Student: What is the starting design, and how does it sit on its target?

The target is an HMA2 domain-containing protein from Anaerobiospirillum, or possibly one domain of it: MSLLKSLIPAKTKANYIVSQVEVASLIPGRLRVICKALKTDADLRRQVEEQLQSVGAISSYKINDITGSVLIHYETEKVSKDKFLTELLLLAHEKLHKARA

The binder is a nanobody, numbered sequentially along its chain: QVQLVESGGGLVQAGGSLRLSCAASGFTSNGWIAAWYRQAPGKEREWVAAILLNSGATRYADSVKGRFTISRDNAKNTVYLQMNSLKPEDTAVYYCNVDVAINPDSVEQYWGQGTQVTVSA

In silico complex, binder last:
Amino acid sequence: MSLLKSLIPAKTKANYIVSQVEVASLIPGRLRVICKALKTDADLRRQVEEQLQSVGAISSYKINDITGSVLIHYETEKVSKDKFLTELLLLAHEKLHKARA
Amino acid sequence: QVQLVESGGGLVQAGGSLRLSCAASGFTSNGWIAAWYRQAPGKEREWVAAILLNSGATRYADSVKGRFTISRDNAKNTVYLQMNSLKPEDTAVYYCNVDVAINPDSVEQYWGQGTQVTVSA
Repeated sequence: MSLLKSLIPAKTKANYIVSQVEVASLIPGRLRVICKALKTDADLRRQVEEQLQSVGAISSYKINDITGSVLIHYETEKVSKDKFLTELLLLAHEKLHKARA
Repeated sequence: QVQLVESGGGLVQAGGSLRLSCAASGFTSNGWIAAWYRQAPGKEREWVAAILLNSGATRYADSVKGRFTISRDNAKNTVYLQMNSLKPEDTAVYYCNVDVAINPDSVEQYWGQGTQVTVSA
């Protein structure tokens, strides 16, 4: 399933993304995930950057290709108006607490 | 210090309804995500539903969609789970969880003690 297809429902995109990463931290305004494939896959890095740039509620991001870390800053007041980001944050929360349980 | 207390569990016949409450003390503005989990005997704890406390946005496990509704009343620092069309498979201890932002760089999670829900055929 391509992450860049505009026809893919936001929930489906969010589910796929969360299934591919470890969630390192989640706080209001900041999400950090680890995607080890980013360390070696430049095409994936480009696709990830395109997706992040398309989300208006994301104010900035940083990708570390040495560690695979993606640090995402988002505007908490804009989350409710972005279905993809809303689903992503709720799924990331679920995964983070499941991993810590 | 944050304390969570679940209530509203009990015994109900299949097809019935229950409303669970999770009352929180010690915070009001710092809670940001709340969730309900459940655990049946001999099974792993299972996520049920979550809500972003500021916006009210929700997400549900597929097994409960259309039957359960998570909601909140921020004035009362309370999160609810309305459970309709209950099935014997919903029998479990239900736990509420709230993530609280302590400062810009940390979140602490809090769990209640659980409330038993039993659905008889």

Tutor: All structures and outcomes here are computed predictions, untested by experiment. Along a helical face of the target, binder Ile33 rests on His93, Asp99 hydrogen-bonds to His93 and His97, and Arg59 lies across Leu90 and Leu91, forming salt bridges with Glu87 and Glu94. At a strand-and-loop patch, binder Trp32 covers target Leu26, Ile27 and Pro28, while Asp105 pairs with target Arg30.

Student: Are p.Asp99Ser and p.Val107Arg together, both in CDR3, predicted to help or hurt?

Tutor: They hurt badly, leaving no reliable pose. Serine may be too short to replace Asp99 at the target histidines, and arginine puts a charge where Val107 meets greasy target Ile27. Either could be responsible.

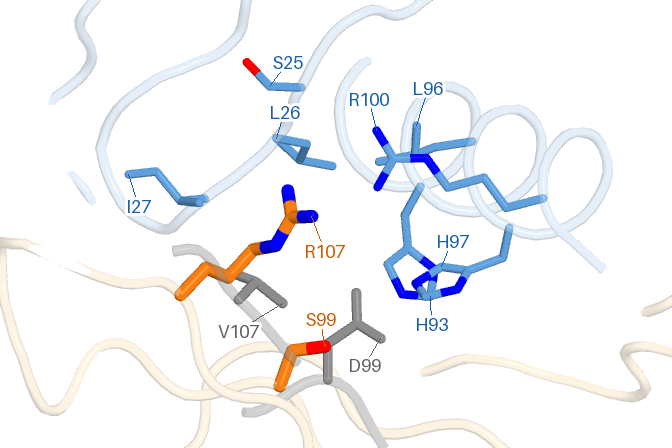
Close-up of p.Asp99Ser and p.Val107Arg near target Ile27, His93 and His97, with old side chains gray, new ones orange and target residues blue. The close-ups each come from a single predicted structure, whose polar contacts are dashed; the text follows the consensus of the predictions, so the two can differ.

Student: Could p.Asp99Glu alone give the binder a tighter hold?

Tutor: Yes, a tighter hold is predicted, and this becomes the incumbent, the best design so far. Glu99 keeps the bond to target His93, while binder Tyr37 takes over bonding to His97 and Gln109 leaves that residue. The longer acid may let the surfaces settle together more comfortably.

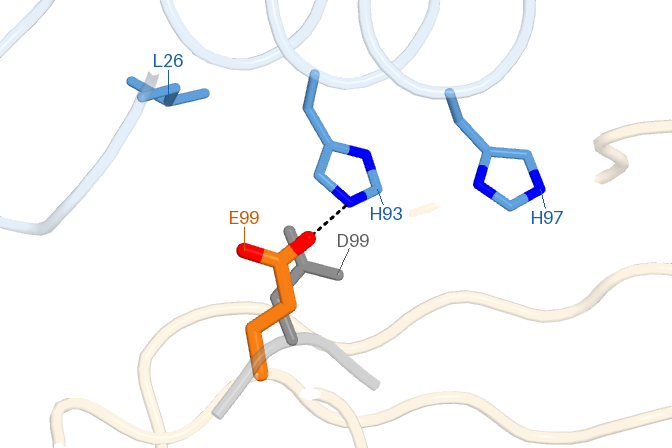
Close-up of p.Asp99Glu with target Leu26, His93 and His97.

Student: Claim: the p.Ala35Leu design and the incumbent bind about equally. True or false?

Tutor: False; it is predicted to bind worse. In CDR1, leucine presses on target His93, which alanine only grazes. Binder Glu99 also gains packing on His93, and Ala57 on Thr86, but Tyr37 loses its bond to His97. The added bulk seems to rearrange the interface without benefit.

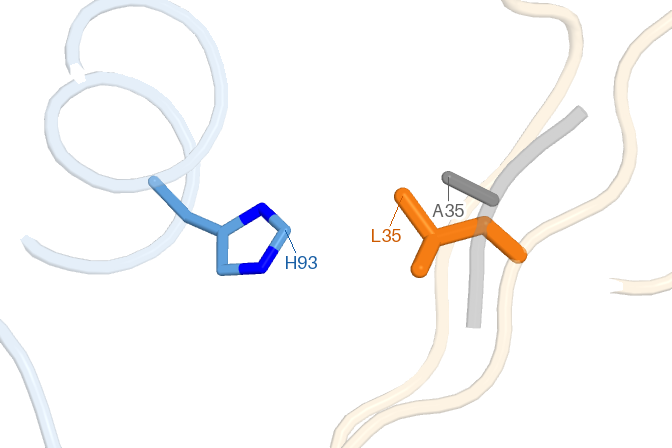
Close-up of p.Ala35Leu with target His93.

Student: How does p.Arg59Tyr, in CDR2, stack up against the incumbent?

Tutor: Far behind in predicted binding, with no dependable pose. Arginine lays its hydrocarbon stem on target Leu90 and Leu91 and offers its charged tip to Glu94. Tyrosine could supply packing, but no salt bridge.

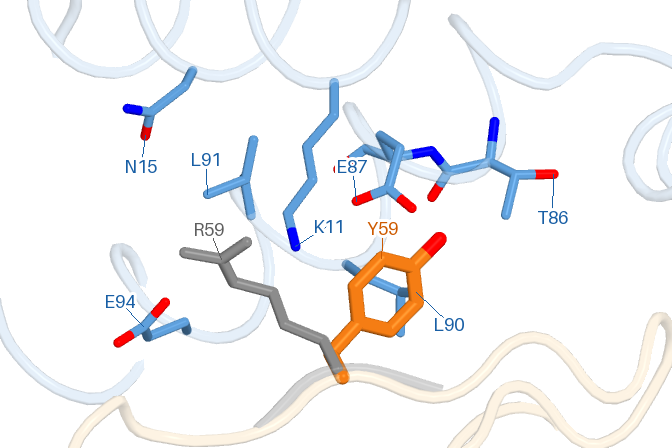
Close-up of p.Arg59Tyr, laid onto the earlier design's pose, with target Leu90, Leu91 and Glu94.

Student: Does p.Arg59Gln help or hurt?

Tutor: It hurts predicted binding severely, again without a convincing pose. Glutamine is flexible and polar, but shorter and neutral. Both replacements suggest that this position needs reach and a positive charge facing target Glu94.

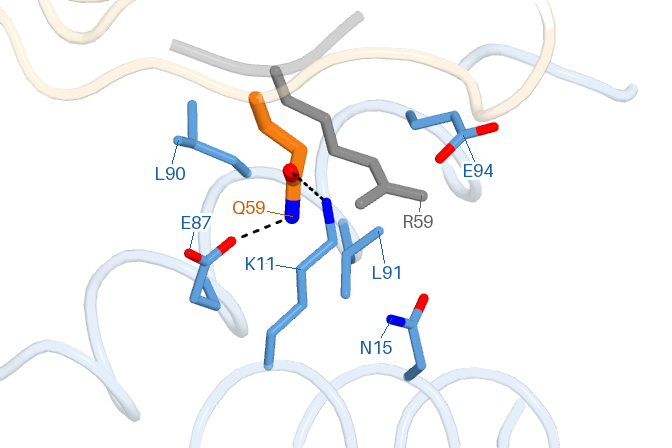
Close-up of p.Arg59Gln with target Glu87, Leu90, Leu91 and Glu94.

Student: Could p.Ile33Val, in CDR1, tighten the hold?

Tutor: No, a much looser hold is expected, and no trustworthy pose emerges. Ile33 sits against target His93. Valine is just one carbon smaller, so the fit here appears exacting.

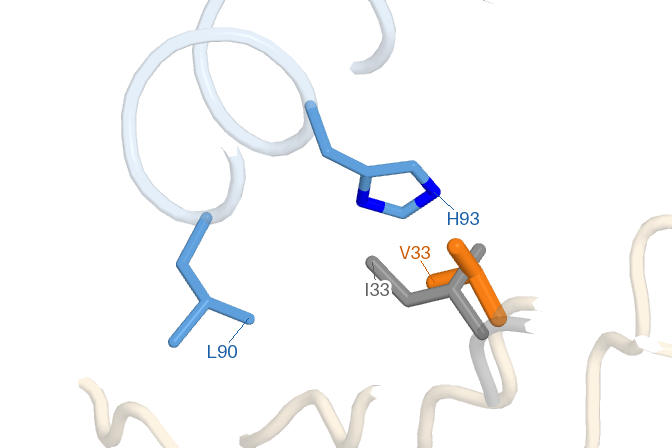
Close-up of p.Ile33Val with target Leu90 and His93.

Student: Claim: p.Ile33Leu binds about as well as the incumbent. True or false?

Tutor: False; its modelled binding is worse. Leucine still contacts target His93, but binder Tyr37 loses its bond to His97. Leucine has isoleucine's volume with different branching, so shape probably matters as well as size.

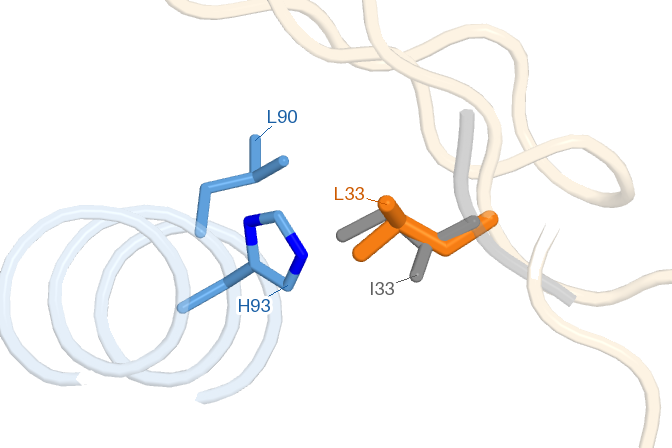
Close-up of p.Ile33Leu with target Leu90 and His93.

Student: How does p.Ile33Leu combined with p.Ser55Val compare with the incumbent?

Tutor: It trails in predicted binding. Leu33 stays on target His93, and in CDR2, Val55 adds target Val79 to serine's contact with Ser80. That hydrophobic gain does not rescue the leucine design, though valine's effect alone is unknown.

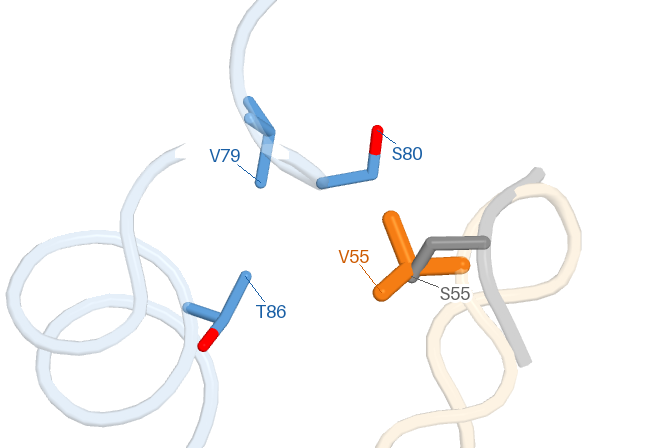
Close-up of p.Ser55Val with target Val79, Ser80 and Thr86.

Student: Does p.Ala50Ile, also in CDR2, help or hurt?

Tutor: It hurts greatly in the prediction, which finds no reliable pose. Ala50 only brushes target Leu90 and His93. That could look like a gap to fill, but there is probably too little room for a branched side chain.

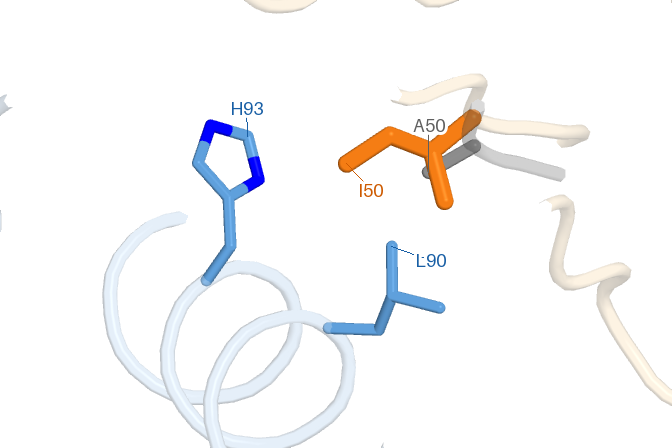
Close-up of p.Ala50Ile with target Leu90 and His93.

Student: Could p.Gly31Ala strengthen the grip?

Tutor: Yes, the computed grip is tighter, making this the incumbent, with Glu99 retained. Neither residue touches the target consistently, so contacts do not explain it. Alanine restricts the backbone more than glycine and might steady CDR1 beside Trp32 and Ile33.

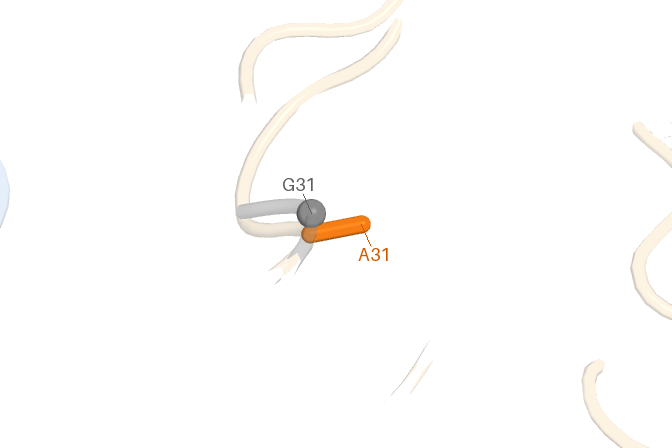
Close-up of p.Gly31Ala, with no target residue close enough to be drawn.

Student: Claim: adding p.Thr58Tyr and p.Pro104Lys leaves binding about the same. True or false?

Tutor: False; predicted binding improves, and both mutations join the incumbent. In CDR2, Tyr58 skims target Leu90 just as threonine does. In CDR3, Lys104 grazes Ile27 and Arg30, where proline grazes only Ile27. Such faint contacts do not account for the gain, and neither mutation can take the credit alone.

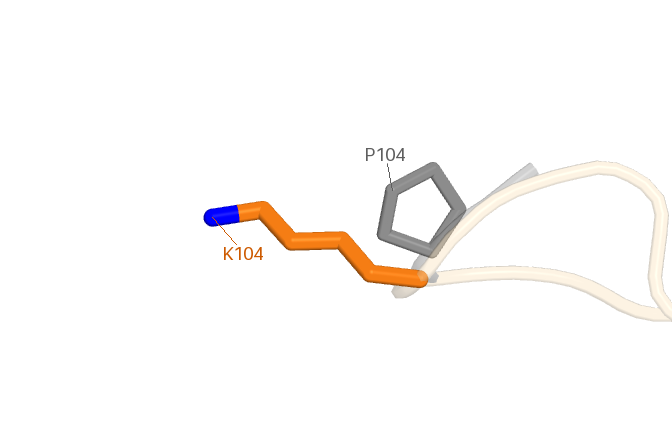
Close-up of p.Pro104Lys, with no target residue close enough to be drawn.

Student: How does p.Ala35Leu stack up on this new incumbent?

Tutor: Roughly level in predicted binding, so Ala35 stays. Leucine again leans on target His93. Binder Leu52 gains Val79, while Asn54 bonds to Thr76 and touches Glu77. However, two of this incumbent's hydrogen bonds disappear: binder Trp47 to His93, and Glu99 to His97. In both backgrounds, leucine trades contacts without coming out ahead.

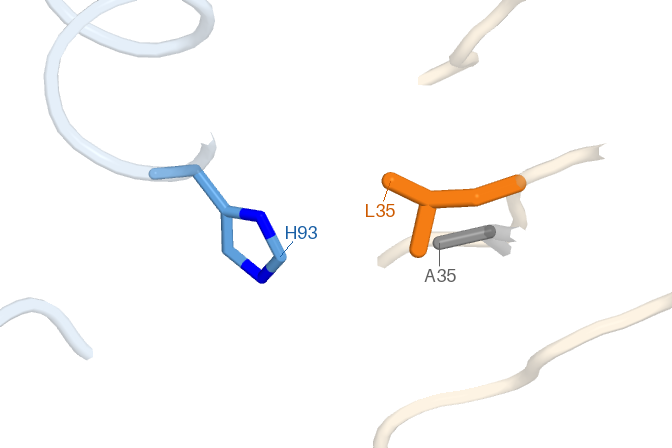
Close-up of p.Ala35Leu with target His93.

Student: Does p.Ala57Pro help or hurt?

Tutor: It hurts modelled binding sharply. Alanine lightly touches target Thr86 and Leu90; proline settles onto Thr86, and binder Trp47 loses its bond to His93. The preceding design loses that bond at no evident cost, so proline's rigid ring may also be distorting CDR2.

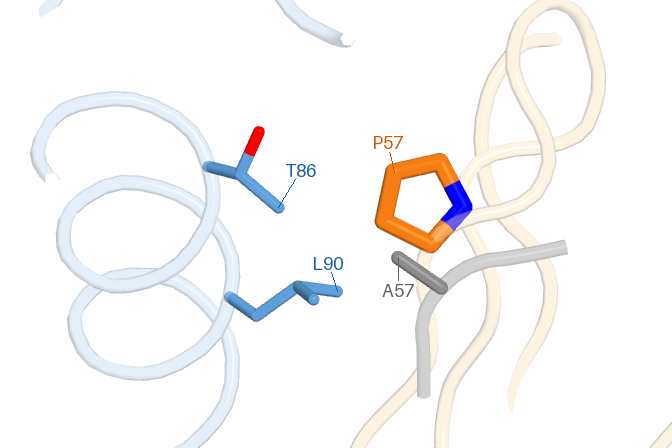
Close-up of p.Ala57Pro with target Thr86 and Leu90.

Student: Could p.Ile33Val give a tighter hold in the present background?

Tutor: No, a far looser one is predicted again. This time valine is seen contacting target His93, and binder Gln109 gains a bond to His97, but Trp47 loses its bond to His93. Merely touching that histidine seems insufficient without isoleucine's particular fit.

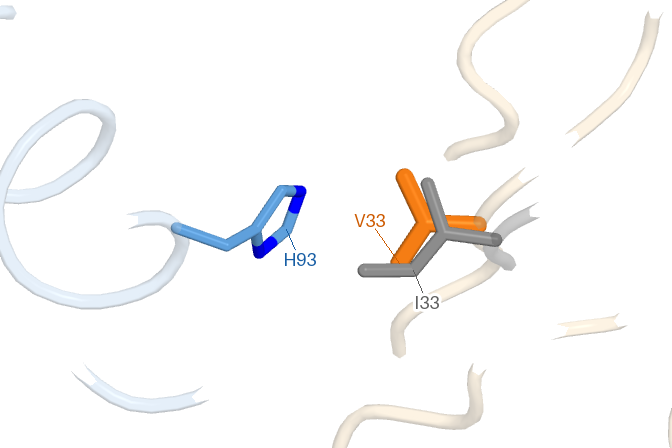
Close-up of p.Ile33Val with target His93.

Student: Claim: p.Asp105His, in CDR3, binds about as well as the incumbent. True or false?

Tutor: True, the predictions are about equal, and Asp105 stays. Histidine preserves the backbone hydrogen bond to target Arg30 and replaces the salt bridge with another hydrogen bond. A negative charge therefore looks optional here, at least when a polar contact remains.

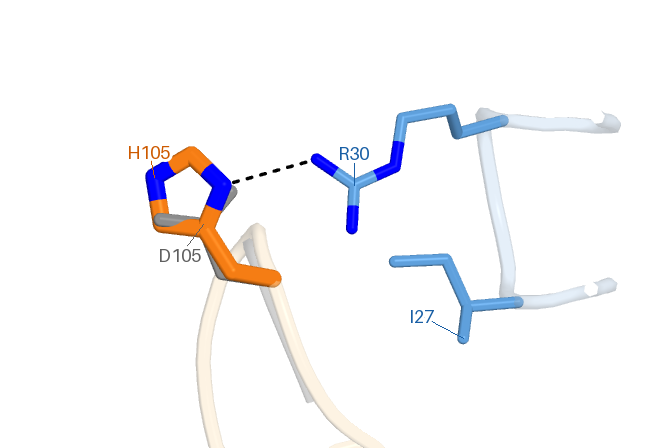
Close-up of p.Asp105His with target Ile27 and Arg30.

Student: Where does p.Glu99Arg stand against the incumbent?

Tutor: Far behind in expected binding, with no credible pose. In the incumbent, Glu99 bonds to both target His93 and His97. Arginine is bulkier, cannot accept hydrogen bonds as a carboxylate does, and may be repelled by nearby target Arg100.

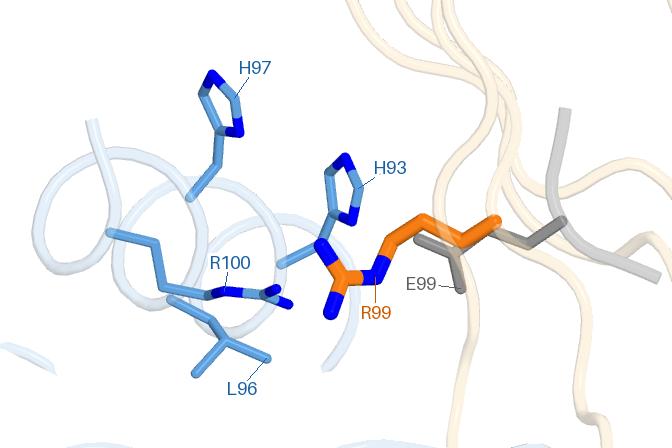
Close-up of p.Glu99Arg with target His93, Leu96, His97 and Arg100.

Student: Do p.Ala57Gly and p.Tyr58Thr together help or hurt?

Tutor: They hurt predicted binding. Both positions keep their faint target contacts, 57 with Thr86 and Leu90, and 58 with Leu90. Binder Leu52 gains Thr86 and Leu89, and Ser55 gains Val79, but Tyr37 stops packing on His97 and Trp47 loses its bond to His93. CDR2 may be shifting at the histidines' expense. With glycine introduced too, this does not isolate the value of Tyr58.

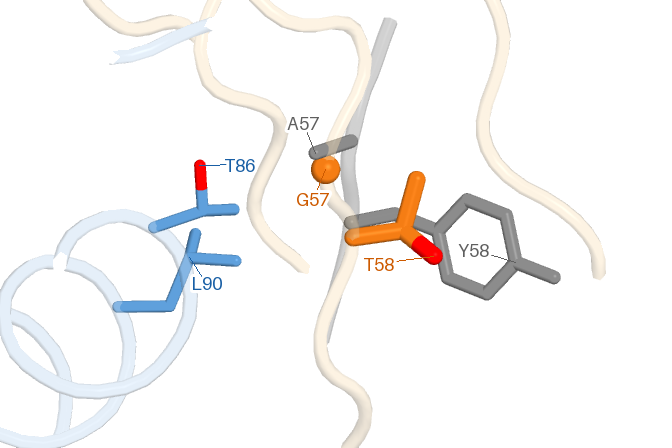
Close-up of p.Ala57Gly and p.Tyr58Thr with target Thr86 and Leu90.

Student: Which design is best overall?

Tutor: The one carrying p.Gly31Ala, p.Thr58Tyr, p.Asp99Glu and p.Pro104Lys. It has a confidently modelled interface and is predicted to bind far better than the start: QVQLVESGGGLVQAGGSLRLSCAASGFTSNAWIAAWYRQAPGKEREWVAAILLNSGAYRYADSVKGRFTISRDNAKNTVYLQMNSLKPEDTAVYYCNVEVAINKDSVEQYWGQGTQVTVSA

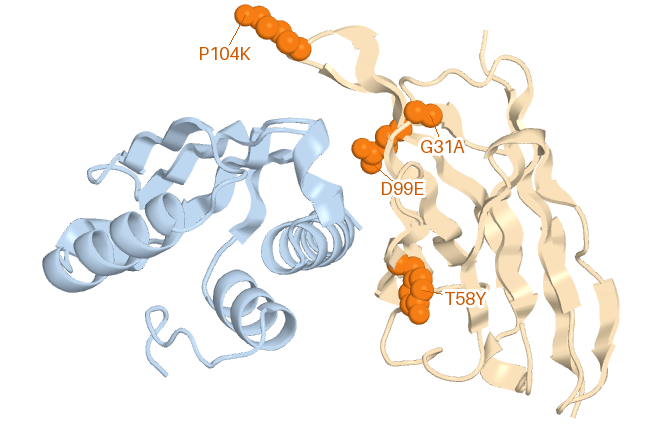
The whole final complex, with the target pale blue, the binder pale orange and side chains that differ from the start as orange spheres.

Student: So what does this target want from a binder?

Tutor: The predictions favor a close fit around its helical histidines. Target His93 takes packing from binder Ile33 and hydrogen bonds from Glu99 and framework Trp47, while His97 is held by Glu99 and framework Tyr37. Position 33 does best with isoleucine, and 99 with the longer acid. Position 59 calls for a long, positive side chain that crosses target Leu90 and Leu91 to reach Glu94, with binder Leu52 also covering Leu90.

At the strand-and-loop patch, the favored design keeps hydrophobic Trp32 and Val107 against target Ile27 and Pro28, and position 105 can meet Arg30 with either aspartate or histidine. Ala31 is favored, as is the Tyr58 and Lys104 pair, despite little direct contact.

The predictions argue against valine or leucine at 33, tyrosine or glutamine at 59, arginine at 99 and proline at 57. Positions 35 and 50 are best left small, since extra packing is a poor bargain when it risks disturbing the bonds to the histidines.